# Fitting a helical minibinder to Mucin-6

How does a helix grip a surface that is partly greasy and partly charged? This site on human Mucin-6 (MUC6) poses that problem. Its strands mix valine, leucine and methionine with polar side chains, while its loops offer charges and backbone groups. A binder has to displace water there and offer something in return.

Here is the target: GHCSLEGGSFVTTFDARPYRFHGTCTYILLQSPQLPEDGALMAVYDKSGVSHSETSLVAVVYLSRQDKIVISQDEVVTNNGEAKWLPYKTRNITVFRQTSTHLQMATSFGLELVVQLRPIFQAYVTVGPQFRGQTRGLCGNFNGDTTDDFTTSMGIAEGTASLFVDSWRAGNCPAALERETDPCS

And here is our starting minibinder, 89 residues long: DRLRKLARVLYWLASVLMWEAERAFEAGNFEEAFRLAEEAGELIEYAIKLAEEAIKEGDTDPETEELLKEAEKLAKEVERFIAKVAEEL

The two are predicted to dock like this:
């Protein structure tokens, strides 16, 4: 299964459903019982221009009871706030420079993340077949059916991306009402 | 500036840990909520120190001052949450 985070907040789910949203928050991309130690993959979006309606990906976060990894354009930061030289390895995770413009996070549990650092920050999430039907978040539910990929954190299938995306907020974000008119960081 | 950028990454991580701590609290997992909130507090205090050092070293970017204010706000929220969780332990 493949999920991509590209350009101006453009997302394509594991079931190939494309959508776009605008927000300045941290969002859950992927949760699954297949991720060890209550693992979750998250995406951080921030303003990308002079318009309040333009937002882009600025970081990807993997968080579990054992591992805390933040990948941003300039830093890979782990537990206790330590910036790390690559390659960085834990028991289950390796983060390394794939190319001059791309980093890769490879795992033993079927999650793979490739991050493009330049010219713009983008992310590509790959999960193995054991994740089929067992994912939730912005990358959808990976069940082969695009009609319920916009399932909220409460389990409600929505017809619009905005309600779906808002339900997956994780972190202290500017008030949702102000994101559309005057988002604060 | 490296200090501002690192402080921002620490702020994002602390914010996420607080969100997880709040979820743990709502689920009745008070020991986990406390542990996550303490970790968030340590990260946000480090972020504040880095942002303050950036300003001291001449970082004039208005985003650095904004980050410091948001980090101080989050630090206060973390302190209040820790006190709330401690009552359940």
């Amino acid at each position: 299964g493949h999920c991509s985070l590209e350009g101006g907040s453009f997302v394509t789910t594991f079931d190939a459903r494309p959508y776009r949203f605008h927000g300045t928050c941290t969002y859950i991309l992927l949760q699954s019982p297949q991720l060890p130690e209550d693992g979750a993959l998250m995406a951080v979006y921030d303003k990308s221009g002079v318009s309040h309606s333009e937002t882009s990906l600025v970081a990807v976060v993997y968080l579990s009871r054992q591992d805390k990894i933040v990948i941003s354009q300039d830093e890979v930061v782990t537990n206790n706030g330590e910036a790390k030289w690559l390659p960085y390895k834990t028991r289950n995770i390796t983060v390394f420079r794939q190319t001059s413009t791309h980093l890769q996070m490879a795992t033993s549990f079927g999650l793979e993340l490739v991050v493009q650092l330049r010219p713009i920050f983008q992310a590509y999430v790959t999960v193995g077949p054991q994740f089929r039907g067992q994912t939730r978040g912005l990358c959808g539910n990976f069940n082969g059916d695009t009609t319920d990929d916009f399932t909220t954190s409460m389990g409600i299938a929505e017809g619009t991306a905005s309600l779906f995306v808002d339900s997956w907020r994780a972190g202290n974000c500017p008030a949702a009402l102000e994101r559309e008119t005057d988002p604060c960081s | 500036d490296r200090l501002r950028k690192l402080a921002r990454v620490l702020y994002w991580l602390a914010s996420v840990l607080m969100w997880e701590a709040e979820r743990a609290f709502e689920a009745g997992n008070f020991e986990e909520a406390f542990r996550l909130a303490e970790e968030a507090g340590e990260l946000i205090e480090y972020a504040i120190k880095l942002a303050e050092e950036a300003i001291k070293e001449g970082d004039t970017d208005p985003e650095t001052e904004e980050l410091l204010k948001e980090a101080e706000k989050l630090a206060k929220e973390v302190e209040r949450f820790i006190a709330k969780v401690a009552e359940e332990l």

Nothing here is measured in a lab; every structure and outcome is a computed prediction.

At the outset, the binder's first helix lays Val9, Trp12, Leu13 and Val16 across the target's strands, and its second helix sets Glu39 against target Lys68. Each candidate makes replacements in the best binder so far, the incumbent, and is compared with it.

## The periphery

The Glu42Lys candidate shows improved predicted binding. Position 42, on the second helix, makes no lasting contact with the target before or after, so direct contacts don't explain the gain. Lys42 joins the incumbent.

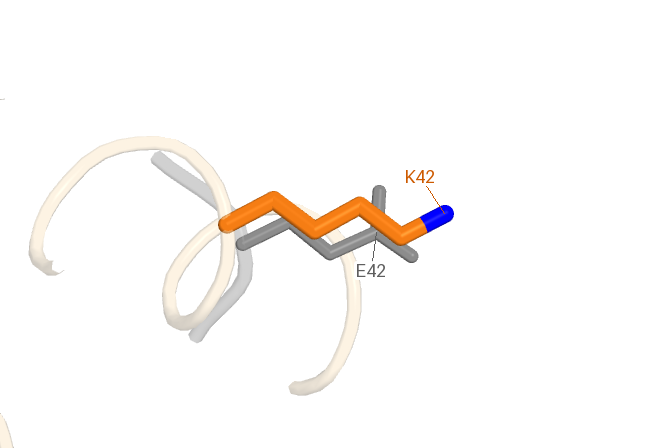
Glu42Lys has no target residue near enough to draw; close-ups show old side chains in gray, new ones in orange and target residues in blue. Dashes in these pictures mark polar contacts in a single prediction; the discussion ignores those that don't recur across predictions.

Basically, Arg8Lys/Glu63Gln moves predicted binding nowhere. On the first helix, Lys8 forms a salt bridge to target Asp46 where arginine had no regular partner, while position 63, on the third helix, stays out of contact. Perhaps the ion pair only repays the cost of shedding water. The incumbent stands.

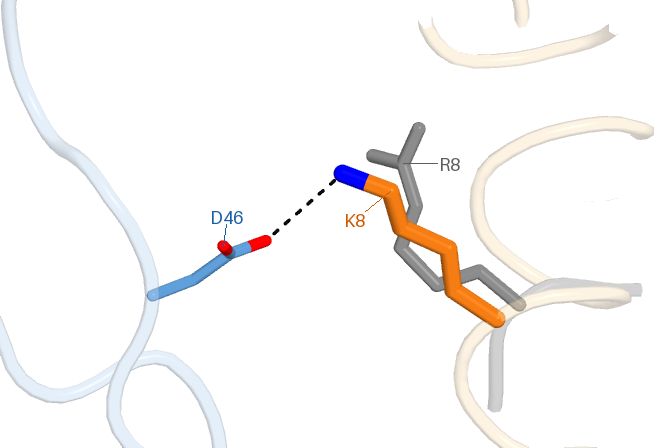
Arg8Lys is shown with target Asp46.

Incorporating Lys42Glu/Glu63Gln is not expected to alter affinity. Neither position engages the target, and contacts along the first helix are both gained and lost. We keep the incumbent, though Lys42 looks dispensable in this combination.

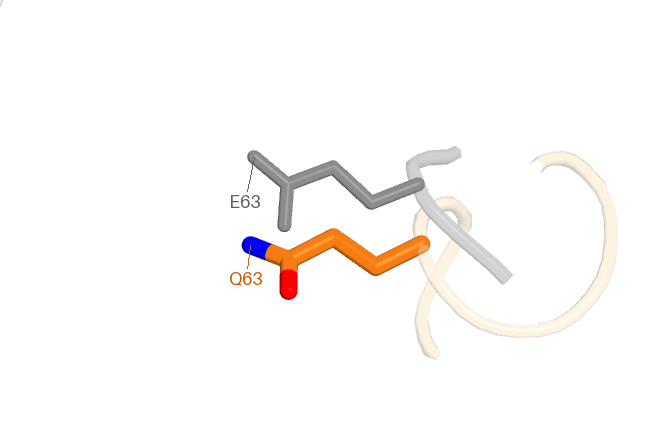
Glu63Gln is shown with no target residue close enough to draw.

## Where the first two helices meet the target

A note on Trp19Thr/Glu39Trp: predicted binding goes down sharply. Binder Trp19 rests against target Ile28, Ala170 and Gly171, and the small threonine holds none of them. Binder Trp39 gives up the salt bridge to target Lys68, instead pressing on Leu63, Lys68, Thr78 and Asn79 and hydrogen bonding to the backbone of the last two.

The whole binder also shifts. Lost aromatic surface, lost charge pairing and added bulk could each contribute, and we can't separate them. Neither replacement is kept.

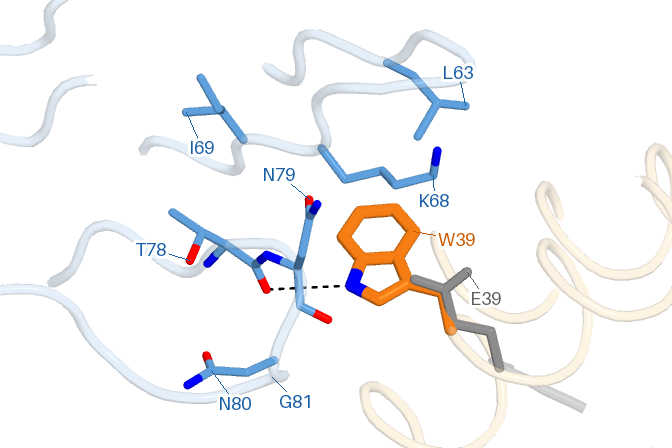
Glu39Trp is shown among target residues including Leu63, Lys68, Thr78 and Asn79.

For Glu20Leu/Glu70Lys, the model expects binding to hold. On the first helix, Glu20 grazes target Met42 and Leu63, and leucine grazes only Leu63. On the third, previously unengaged position 70 now meets target Leu177, and binder Lys73 pairs with target Glu180. These additions bring no net benefit, so the incumbent stays.

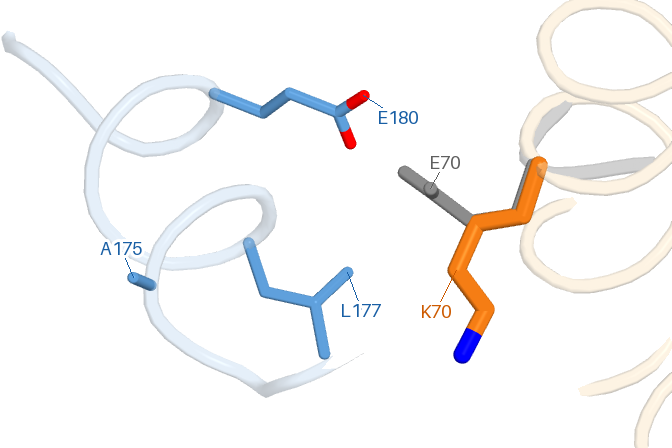
Glu70Lys is shown with target Ala175, Leu177 and Glu180.

## The first helix and the strands

The Leu6Ile candidate shows greatly improved predicted binding and becomes the incumbent. Leucine only brushes target Val77, whereas isoleucine settles against Val76. Binder Val9 also gains target Val76 and Thr78, and binder Leu13 gains target Lys68, although binder Lys5 loses its salt bridge to target Asp74.

Isoleucine is the same size as leucine but branches closer to the backbone. That shape plausibly seats the helix more snugly on the strands.

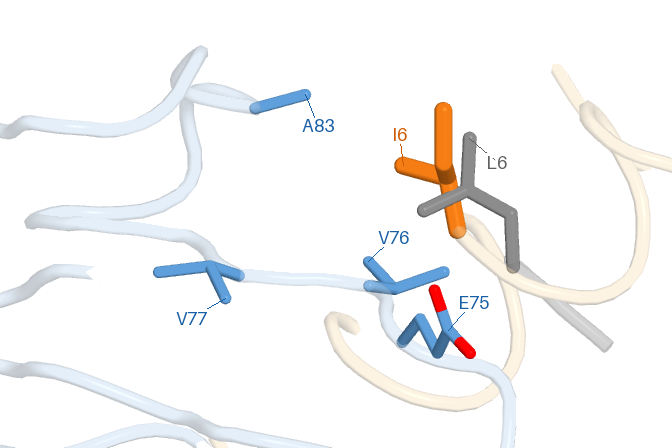
Leu6Ile is shown with target Glu75, Val76, Val77 and Ala83.

Basically, Ser15Ala/Glu20Leu/Lys42Glu/Glu63Gln/Glu70Lys nudges predicted binding slightly upward. Ala15 gives up serine's faint touch on target Gly171, Leu20 still skims target Leu63, and the other three positions hold no steady contact. Nearby, binder Glu22 gains a hydrogen bond to target Asn172. Alanine and leucine may steady the first helix, but no single replacement can take the credit. All five carry forward, returning position 42 to glutamate.

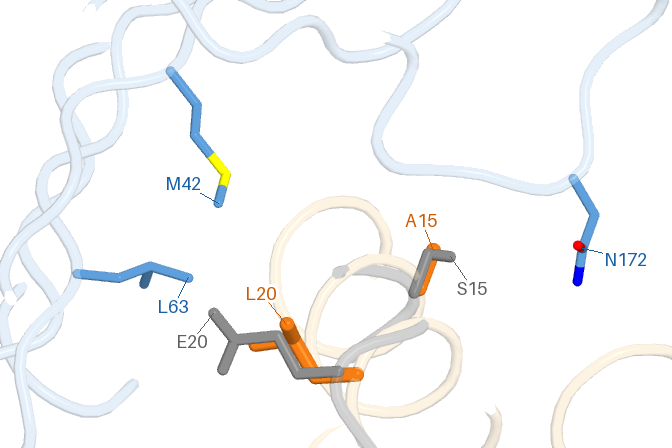
Glu20Leu and Ser15Ala are shown with target Met42, Leu63 and Asn172.

Incorporating Leu20Glu leaves computed affinity about the same. Glutamate lightly touches target Met42 as well as Leu63, and neighboring binder residues pick up some packing. Position 20 seems too marginal for the choice between charged and greasy to matter. Leu20 remains.

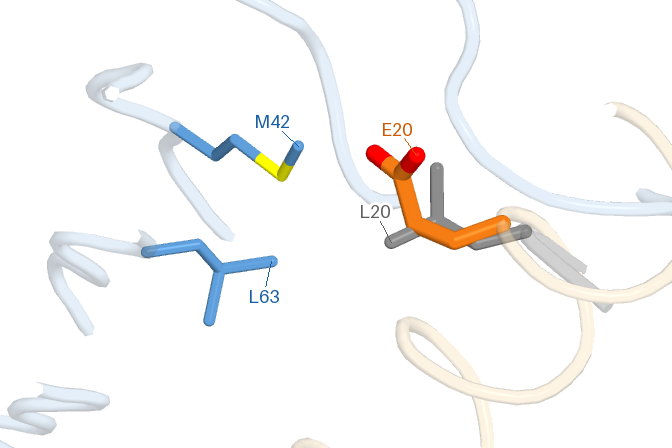
Leu20Glu is shown with target Met42 and Leu63.

## The loops around the strands

A note on Met18Leu/Leu20Glu/Tyr46Arg: predicted binding stays put. Position 18, on the first helix, remains unengaged, and Glu20 leans more firmly on target Leu63. On the second helix, Tyr46 hardly reaches target Gly81, but arginine hydrogen bonds to that backbone and pairs with target Glu82.

Meanwhile, binder Ile6 leaves target Val76, and binder Glu39 loses its salt bridge to target Lys68. Gains and losses may cancel, and nothing is adopted.

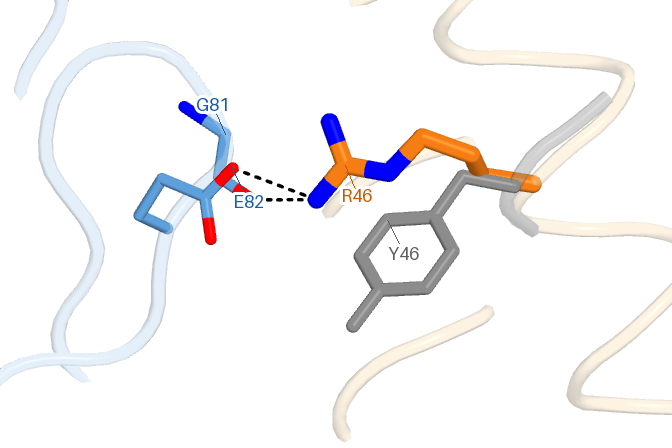
Tyr46Arg is shown with target Gly81 and Glu82.

For Met18Leu alone, the model expects binding to hold. Neither side chain has a regular partner on the target. Binder Ile6 again parts from target Val76 without evident cost, so that contact probably isn't the whole reason isoleucine helps. The incumbent is unchanged.

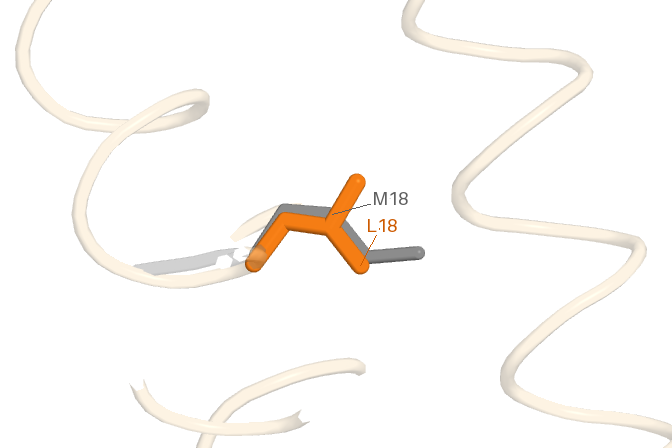
Met18Leu is shown with no target residue within drawing range.

The Arg8Lys/Met18Leu/Leu20Glu candidate shows essentially unchanged predicted binding. In this incumbent, Arg8 pairs with target Asp74, and lysine, also positive, preserves the bridge. Leu18 stays clear of the target, while Glu20 and binder Leu17 settle against target Leu63. We set this candidate aside.

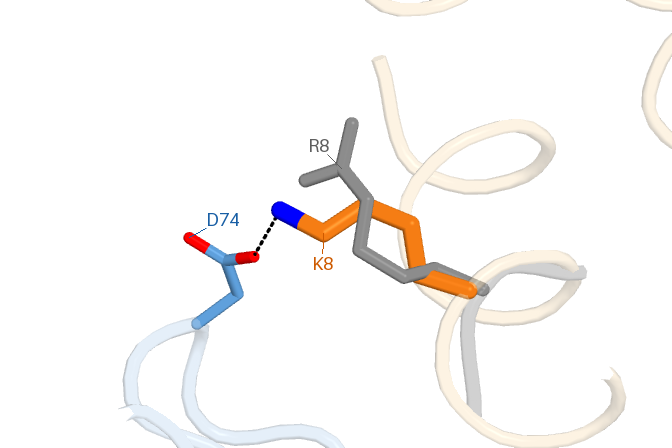
Arg8Lys is shown with target Asp74.

Basically, Asp1Ser/Met18Leu/Tyr46Arg pushes predicted binding up a little, and all three replacements enter the incumbent. Position 1, at the binder's tip, and position 18 hold no contact before or after. Arg46 again exchanges tyrosine's glancing touch for a backbone hydrogen bond to target Gly81 and a salt bridge to Glu82, now with no losses elsewhere.

A long, positive side chain suits this acidic loop and may explain the gain, but no candidate tests it alone.

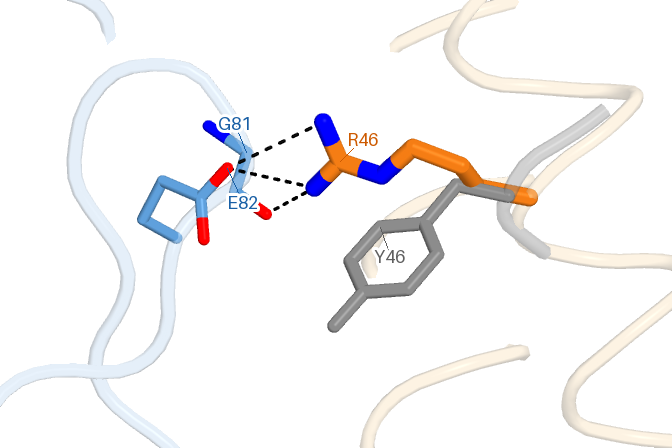
Tyr46Arg appears beside target Gly81 and Glu82.

Incorporating Trp19His/Glu39Asp/Arg46Thr is predicted to reduce affinity. Every side chain gets smaller. His19 keeps target Ala170 but loses Gly171, Asp39 retains its charge but no longer engages target Lys68, and Thr46 lets go of target Gly81 and Glu82. Insufficient reach is a reasonable inference, though we can't apportion the blame. The incumbent stands.

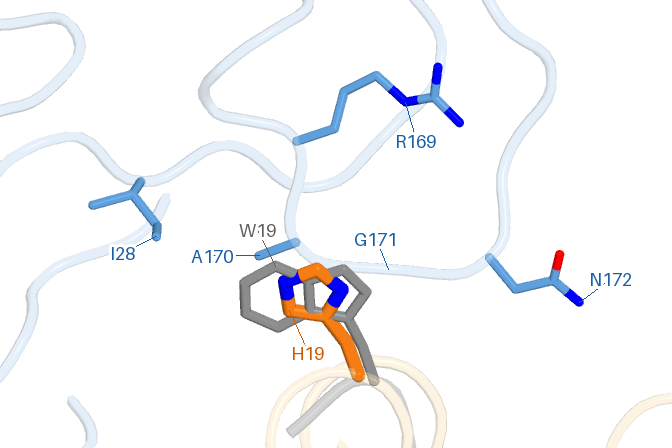
Trp19His is shown with target Ile28, Arg169, Ala170, Gly171 and Asn172.

A note on Arg2Val: predicted binding stays put. At the start of the first helix, arginine only skims target Val76 and Ala83, and valine makes no steady contact. Binder Ile6 slips off target Val76 too. Position 2 appears to contribute little, and we retain arginine.

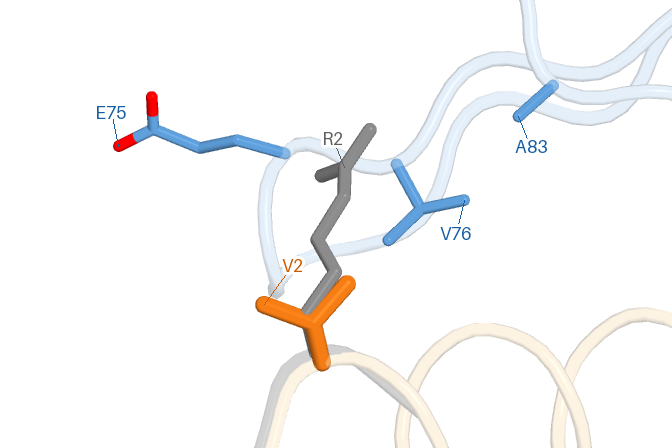
Arg2Val is shown with target Glu75, Val76 and Ala83.

## The whole interface

The best design carries Asp1Ser/Leu6Ile/Ser15Ala/Met18Leu/Glu20Leu/Tyr46Arg/Glu63Gln/Glu70Lys. Its predicted binding is far better than the starting design's, and its interface is modelled with confidence.

Here is its sequence: SRLRKIARVLYWLAAVLLWLAERAFEAGNFEEAFRLAEEAGELIERAIKLAEEAIKEGDTDPQTEELLKKAEKLAKEVERFIAKVAEEL

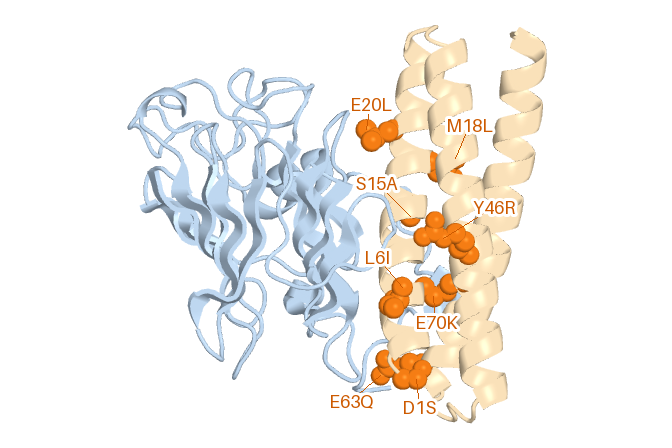
The final complex shows the target in pale blue and the binder in pale orange, with side chains that differ from the start as orange spheres.

So what does this target want? The predictions favor a hydrophobic face on the first helix, with branched Ile6, the largest single gain, and Val9 near target Val76. Binder Trp12 covers target Val44, Val58 and Ala59, Val16 meets target Thr26 and Met42, Leu10 meets target Gly81, and Leu13 and Leu17 lie along target Lys68. Of these positions, only 6 is tested by replacement.

Around that face, the predictions favor side chains with reach, on evidence from combined replacements: a large aromatic at 19 for target Ala170 and Gly171, glutamate at 39 for target Lys68, and, more tentatively, arginine at 46 for target Gly81 and Glu82. They argue against shortening those three together, against combining a small residue at 19 with a bulky one at 39, and against counting on an extra peripheral salt bridge to help.